# Single and paired substitutions in a 64-residue minibinder against a Rhodobacterales phasin protein

The target was a phasin protein from Rhodobacterales.

Target sequence: MAKADDSALTELMKQTQAAVTLNPMLRPQIDQYWQMQEKMLREAEAFTKHWFERRHTATETALKASKDAMSGGSDPTDALKTMSDWQQHSMERLVEDFREWVELCSRCAGHVTRAEVEAEVDGLKRTAKQVAASTNTKHSTPV

Starting binder sequence: NYEKYRKETIKAAFSDAREAKKLIKNPGSIGASVVKSILLQQLIEFSPAMDEDEVEEFLSILSS

Predicted complex (target, then binder):
């Protein structure tokens, strides 16, 4: 038992010298961290750009749908169809907003794989589609 | 840059909402109800980027 002391001090000194020598060897890990930070900033910028693009689409199409609804004459069925179509596209934009936000958060947290995020989004899309197709539609999404 | 895009996007939404409201000639018509429903849903889409004063201002367009 006592002979480990001399060997342990020698090993500690070698490990300390290896850690100092390995400062250049830590550079690839530091570079990977900064590359990951840059990638996440690019993804946040892309998320923001896509979000505003969808808001721009909503604005343009809302005015067009409003014009169509007021110009359809006396036929209320055409006005209601215009509303239903526009609102469906609005719900699709909101789903995409949520999907991209969850994916962005997943990359930042590092806990949720892309496959798990895609599975959750696909489930939400199927549920929203089934609810929209039902004539006895529920008014609220389950909490 | 975010604040600049937010203000421009909201300003465009307000301008279009006021123009859509001007299209309403028969306030009791189905068409007028459809326009109001579309504008309300547009507010819901935009609400994450709006403060409380901006939301109230948008709602005032719908109610006037």
């Amino acid at each position: 038992m006592a002979k480990a002391d001399d060997s342990a001090l020698t090993e500690l000194m070698k490990q300390t010298q290896a850690a100092v020598t390995l400062n250049p060897m830590l550079r690839p890990q530091i570079d990977q961290y900064w590359q990951m930070q840059e990638k996440m900033l690019r993804e946040a910028e892309a998320f923001t750009k896509h979000w505003f693009e969808r808001r721009h689409t909503a604005t343009e199409t809302a005015l067009k749908a409003s014009k169509d609804a007021m110009s359809g004459g006396s036929d209320p069925t055409d006005a209601l169809k215009t509303m239903s179509d526009w609102q469906q596209h609005s719900m699709e934009r909101l789903v995409e907003d949520f999907r991209e936000w969850v994916e962005l958060c997943s990359r930042c947290a590092g806990h949720v794989t892309r496959a798990e995020v895609e599975a959750e989004v696909d489930g939400l899309k199927r549920t929203a589609k089934q609810v929209a197709a039902s004539t006895n539609t529920k008014h609220s999404t389950p909490v | 840059n975010y604040e600049k895009y937010r203000k421009e996007t909201i300003k465009a939404a307000f301008s279009d909402a006021r123009e859509a409201k001007k299209l309403i000639k028969n306030p009791g018509s189905i068409g007028a109800s459809v326009v109001k429903s579309i504008l309300l849903q547009q507010l819901i889409e935009f609400s994450p980027a709006m403060d409380e004063d901006e939301v109230e201002e948008f709602l005032s367009i719908l109610s006037s």

Every effect on binding described here, like every structure, was computed from how a structure prediction model scored the interface; none was measured.

## Step 1: Ile38 to Glu

Swapping Ile38 for Glu rendered the binder far less potent at binding the target, by prediction. Ile38 sits on the binder's second helix, where it packed against the target's Ala62, Ala65 and Trp86. The model could not place Glu38 there with any confidence. A likely reason is that a charged side chain is poorly suited to a pocket lined with alanine and tryptophan. The baseline kept Ile38.

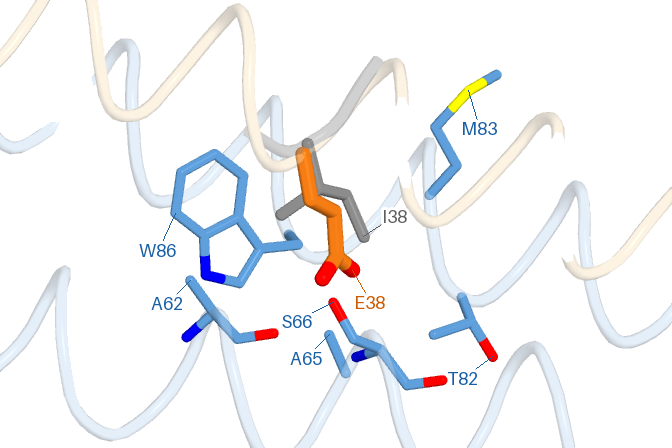
Close-up of Ile38 to Glu, with the old side chain in gray, the new one in orange and target residues, including Ala62, Ala65 and Trp86, in blue; the variant is laid onto the earlier design's pose. Here and below, any dashes link polar atoms that lie close in one sampled model; the text counts only contacts that most of the models share.

## Step 2: Ile30 to Arg and Glu45 to Gln

Now, when it came to Ile30 to Arg together with Glu45 to Gln, predicted binding to the target got worse. Both residues belong to the second helix. Ile30 had packed on the target's Pro76 and Leu80, and Arg30 kept only Leu80. Glu45 had formed salt bridges with the target's Arg55 and Arg93, a hydrogen bond with Ser90, and packing contacts with Arg55, Ser90 and Leu94. Gln45 held on to the Ser90 hydrogen bond and Leu94, but a neutral side chain cannot form a salt bridge. Binder residue Gln42 gained contacts with the target's Ala58 and Ala62, while Gln41 lost its hydrogen bond to Ser90. Loss of charge pairing probably contributed, though the two swaps were not separated. Neither was carried forward.

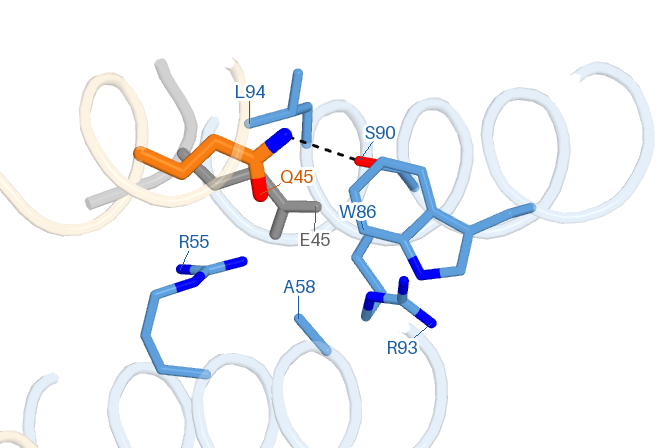
Close-up of Glu45 to Gln, with the target's Arg55, Ser90, Arg93 and Leu94 among the residues drawn.

## Step 3: Ile38 to Thr

The Ile38 to Thr variant of this binder was predicted to be a far weaker binder than the baseline. Ile38 was again the residue replaced, with its contacts to the target's Ala62, Ala65 and Trp86. Thr38 was not confidently positioned against any of them. Threonine is smaller and more polar than isoleucine, so it probably offers this greasy surface too little. Ile38 stayed.

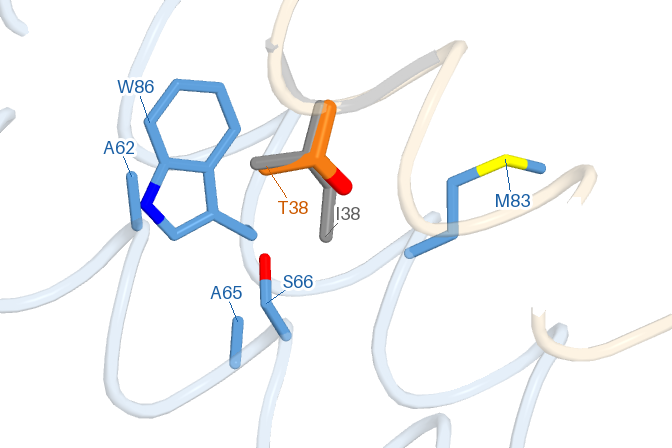
Close-up of Ile38 to Thr, with the target's Ala62, Ala65, Met83 and Trp86 among the residues drawn; the variant is laid onto the earlier design's pose.

## Step 4: Pro48 to Glu

Pro48 to Glu, in the binder's second helix, was predicted to weaken binding to the target by a large margin. Pro48 had packed on the target's Trp51, next to Ala49, which touched the same tryptophan. Glu48 made no lasting contact with the target. The swap put a charge where a nonpolar side chain had met an aromatic ring, which may explain the loss. Pro48 remained in the baseline.

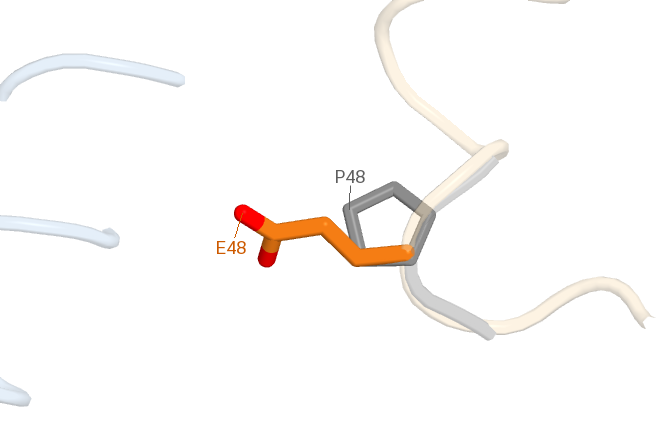
Close-up of Pro48 to Glu, with the old binder laid onto the new pose; no target residue is close enough to be drawn.

## Step 5: Val35 to Ala

In silico, Val35 to Ala was expected to lower affinity for the target. Val35, on the second helix, packed on the target's Ser66 and Met70, and Ala35 still reached both. Nearby, the binder's Leu23 lost Ser66 and its Val34 lost Leu80, while Ile24 picked up Met70. The smaller alanine probably filled the space beside Met70 less well, even though the contacts at position 35 were nominally the same. Val35 was retained.

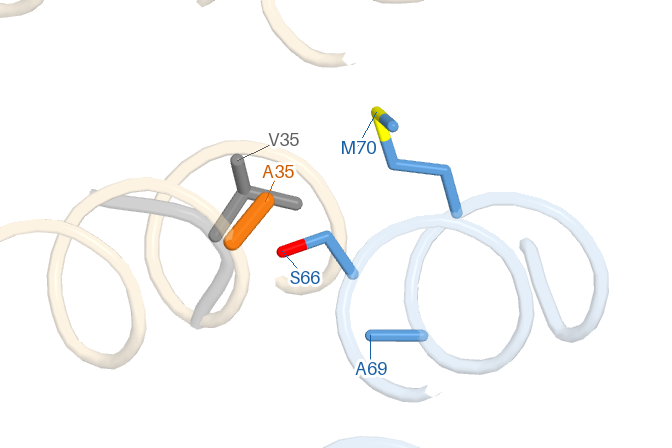
Close-up of Val35 to Ala, with the target's Ser66, Ala69 and Met70 drawn.

## Step 6: Ala13 to Val and Ile38 to Pro

As a result of Ala13 to Val combined with Ile38 to Pro, much predicted affinity toward the target was lost. Ala13, on the first helix, had made only marginal contact with the target's Thr59, whereas Ile38 was packed among Ala62, Ala65 and Trp86. Neither new side chain could be placed with confidence. Proline is known to disrupt helices, so Pro38 may have disturbed the second helix itself, but the pair was tried only together and the blame cannot be divided. Both original residues stayed.

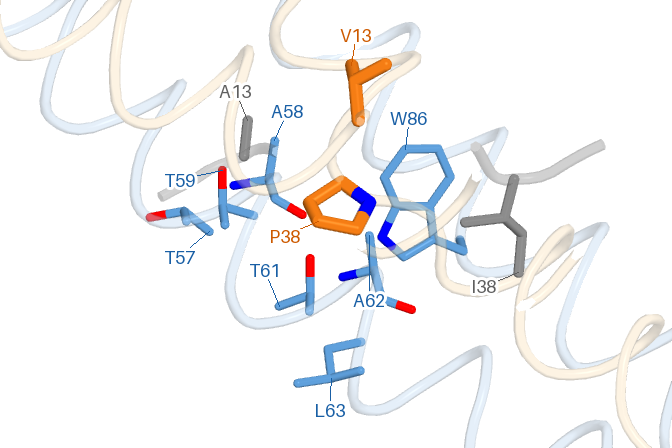
Close-up of Ile38 to Pro and Ala13 to Val, with the target's Thr59, Ala62 and Trp86 among the residues drawn; the variant is laid onto the earlier design's pose.

## Step 7: Ile38 to Met

The swap of Ile38 for Met rendered the binder much less potent at binding the target, according to the model. Unlike the other single replacements tried so far at this position, Met38 was placed in contact with the target: it packed on Ala65, Met83 and Trp86. It gave up Ala62, however, and the binder's Ser37 lost Met83. Being nonpolar was evidently not enough here; the longer, unbranched side chain may simply fit less well. The baseline did not change.

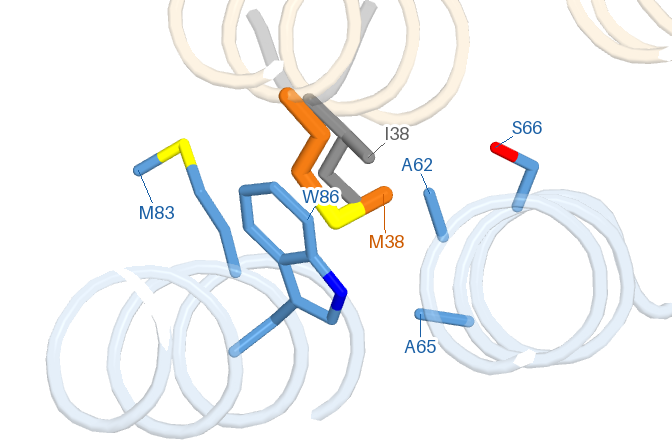
Close-up of Ile38 to Met, with the target's Ala62, Ala65, Met83 and Trp86 among the residues drawn.

## Step 8: Ile30 to Leu and Ile38 to Leu

Now, for Ile30 to Leu with Ile38 to Leu, predicted binding to the target got worse. Leu30 kept the target's Pro76 and Leu80 and added Ala79. Leu38 kept Ala65 and Trp86 and reached Met83, but lost Ala62. Binder residue Gln42 gained a hydrogen bond to Thr59, while Val34 lost Leu80 and Ser37 lost Met83. Leucine is as greasy as isoleucine and about the same size, so the difference may lie in side-chain shape. Which swap mattered more is unresolved, and neither was kept.

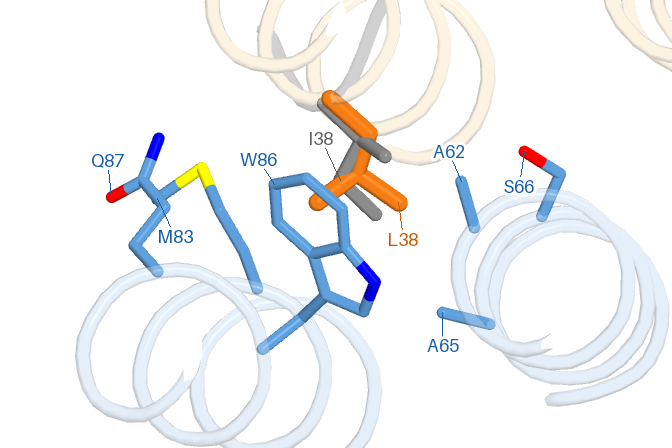
Close-up of Ile38 to Leu, with the target's Ala62, Ala65, Met83 and Trp86 among the residues drawn.

## Step 9: Glu45 to Trp

The Glu45 to Trp variant of this binder was modelled as a far weaker binder than the baseline. Glu45 had bridged the target's Arg55 and Arg93 and hydrogen-bonded to Ser90. Trp45 could not be confidently docked against any of these. A bulky, uncharged aromatic cannot replace a negative charge facing two arginines, which is the probable reason. Glu45 was kept.

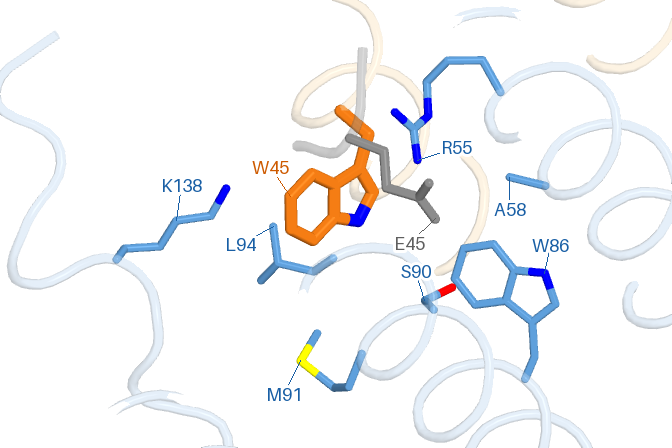
Close-up of Glu45 to Trp, with the target's Arg55, Ser90 and Leu94 among the residues drawn.

## Step 10: Lys25 to Asn and Glu45 to Asp

Lys25 to Asn in the binder's loop, with Glu45 to Asp in its second helix, was predicted to weaken binding to the target. Position 25 grazed the target's Met70 both before and after. Asp45 kept the hydrogen bond to Ser90 but lost both salt bridges and its packing on Arg55 and Leu94. Gln42 gained contacts with the target's Ala58, Ala62 and Trp86, and Gln41 lost its hydrogen bond to Ser90. Aspartate carries the same charge on a shorter side chain, so reach was perhaps the problem, although the Lys25 swap was never tested apart. The baseline was unchanged.

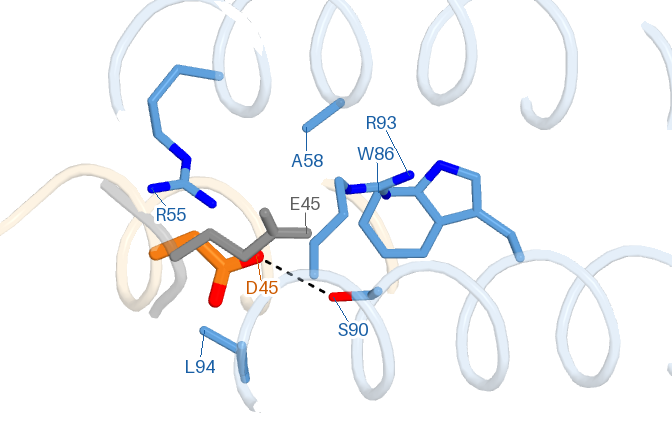
Close-up of Glu45 to Asp, with the target's Arg55, Ser90, Arg93 and Leu94 among the residues drawn.

## Step 11: Asp16 to Arg

In silico, Asp16 to Arg was expected to raise affinity for the target. Asp16, on the first helix, packed on the target's Thr59 and Leu63. Arg16 kept both and added a salt bridge with Glu60. Reversing the charge likely turned a repulsive neighbor into an attractive one. Arg16 was carried forward into a new baseline.

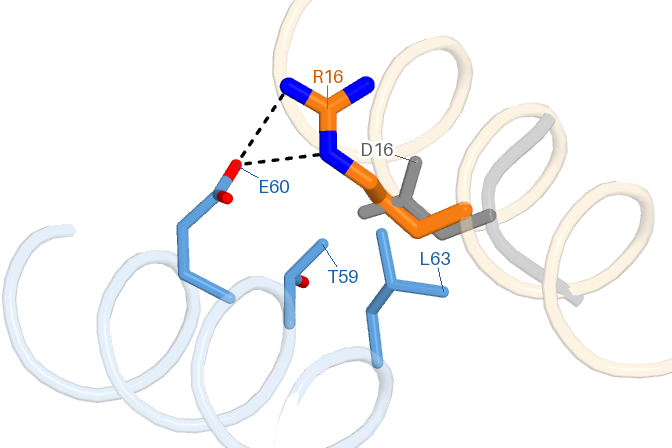
Close-up of Asp16 to Arg, with the target's Thr59, Glu60 and Leu63 drawn.

## Step 12: Val34 to Met and Ile38 to Glu

As a result of Val34 to Met plus Ile38 to Glu, a large share of predicted affinity toward the target was lost. Val34 had packed on the target's Ala69, Ala79, Leu80 and Met83, one stretch of the second helix away from Ile38. Neither Met34 nor Glu38 was placed with confidence. Glu38 had failed to settle when tried alone in the starting design, so its charge probably contributed again; the share due to Met34 is unknown. The baseline, with Arg16, stood.

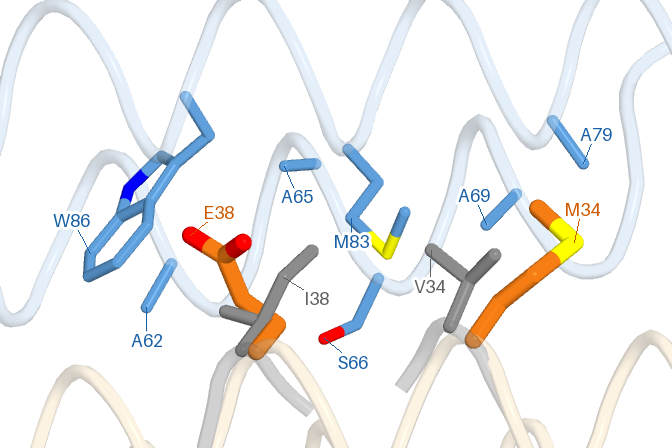
Close-up of Val34 to Met and Ile38 to Glu, with the target's Ala62, Ala69, Ala79, Met83 and Trp86 among the residues drawn; the variant is laid onto the earlier design's pose.

## Step 13: Ala12 to Leu

The swap of Ala12 for Leu rendered the binder neither appreciably more nor less potent at binding the target, by prediction. Ala12, on the first helix, had only skimmed the target's Thr59, and the larger Leu12 packed on it properly. The added contact did not translate into a predicted gain, and the contacts do not show why. Ala12 stayed.

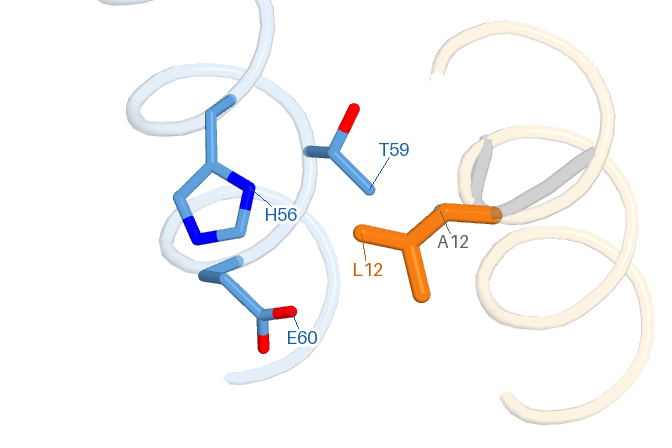
Close-up of Ala12 to Leu, with the target's His56, Thr59 and Glu60 drawn.

## Step 14: Glu19 to Asp

Now, when it came to Glu19 to Asp, predicted binding to the target stayed about where it was. Glu19, on the first helix, packed on the target's Leu63, and so did Asp19. The two side chains share a charge and differ only in length, which fits the lack of change. Glu19 was retained.

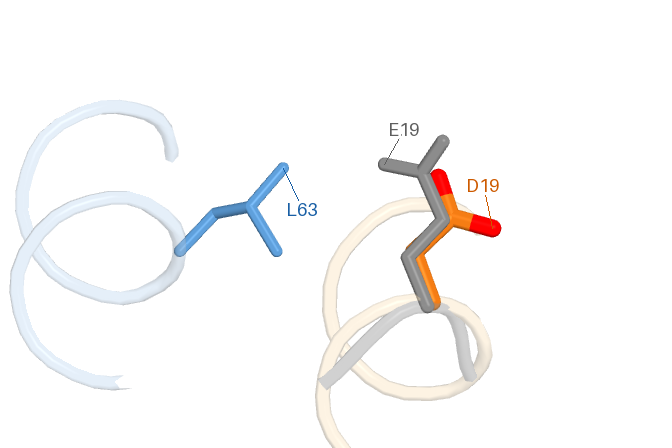
Close-up of Glu19 to Asp, with the target's Leu63 drawn.

## Step 15: Tyr5 to Glu and Gln42 to Leu

The variant with Tyr5 to Glu and Gln42 to Leu was predicted to be a stronger binder than the baseline. Tyr5, on the first helix, had no stable contact with the target in that baseline, and Glu5 packed on Phe52. On the second helix, Gln42 had hydrogen-bonded to the target's Thr59; Leu42 gave that up and packed on Ala58 and Thr59 instead. A nonpolar side chain plausibly suits the ground beside Ala58, but the two swaps came together and neither can claim the gain. Both joined Arg16 in the new baseline.

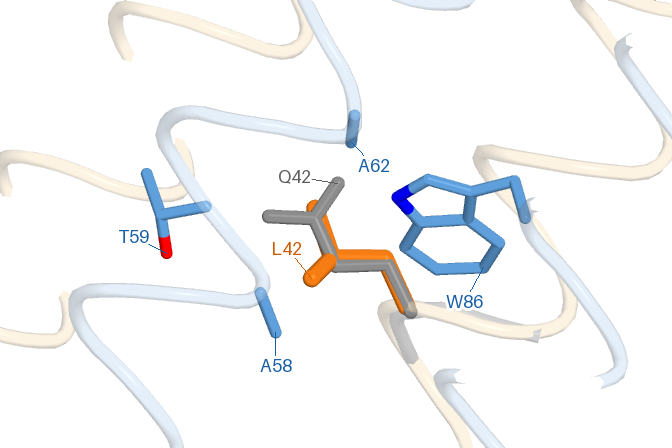
Close-up of Gln42 to Leu, with the target's Ala58, Thr59, Ala62 and Trp86 drawn; the old binder is laid onto the new pose.

## Step 16: Ile30 to Tyr and Val34 to Met

Ile30 to Tyr and Val34 to Met, both in the binder's second helix, were together predicted to weaken binding to the target severely. Ile30 had packed on the target's Pro76 and Leu80, and Val34 on Ala69, Ala79 and Met83. Neither replacement was placed with confidence. Both new side chains are larger than the old ones, so crowding is a reasonable guess, but the swaps were not separated. The baseline was left as it stood.

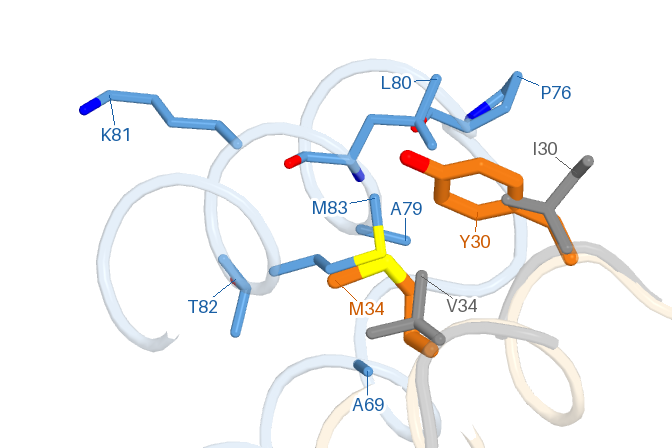
Close-up of Val34 to Met and Ile30 to Tyr, with the target's Ala69, Pro76, Ala79, Leu80 and Met83 among the residues drawn; the variant is laid onto the earlier design's pose.

## The final design

The best design overall was the one from step 15, carrying Glu5, Arg16 and Leu42. It was predicted to bind far better than the starting binder, with a confidently modelled interface.

Final binder sequence: NYEKERKETIKAAFSRAREAKKLIKNPGSIGASVVKSILLQLLIEFSPAMDEDEVEEFLSILSS

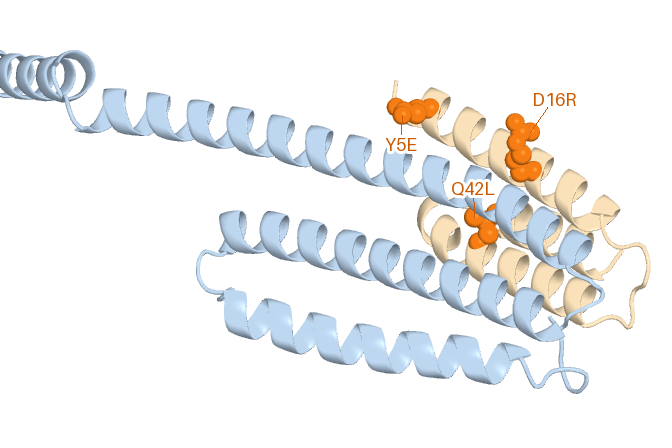
The whole final complex, with the target in pale blue, the binder in pale orange, and the side chains that differ from the start as orange spheres.

## What this target wants from a binder

The predictions favor a second binder helix with a nonpolar face. Position 38 was the most exacting: isoleucine, against the target's Ala62, Ala65 and Trp86, outranked glutamate, threonine and methionine individually, and proline and leucine in pairs. Both charge and a changed nonpolar shape are best avoided there. Valine is favored over alanine at position 35, beside Ser66 and Met70. Ile30 and Val34 line the patch around Pro76, Ala79 and Met83; every replacement there ranked worse, but always alongside another swap, so the case for keeping them is suggestive. Pro48 was preferred to glutamate near Trp51.

Charge is favored where the target offers a partner. Glutamate at position 45 faces Arg55 and Arg93, and tryptophan alone, or glutamine and aspartate in pairs, ranked lower. Arginine at position 16 answers Glu60, and this is the one gain that a single swap isolates. Leucine at position 42 and glutamate at position 5 are favored as a pair, with their separate worth untested. Positions 12 and 19 appeared tolerant of the one swap tried at each, a reminder that an extra contact does not guarantee a better predicted binder.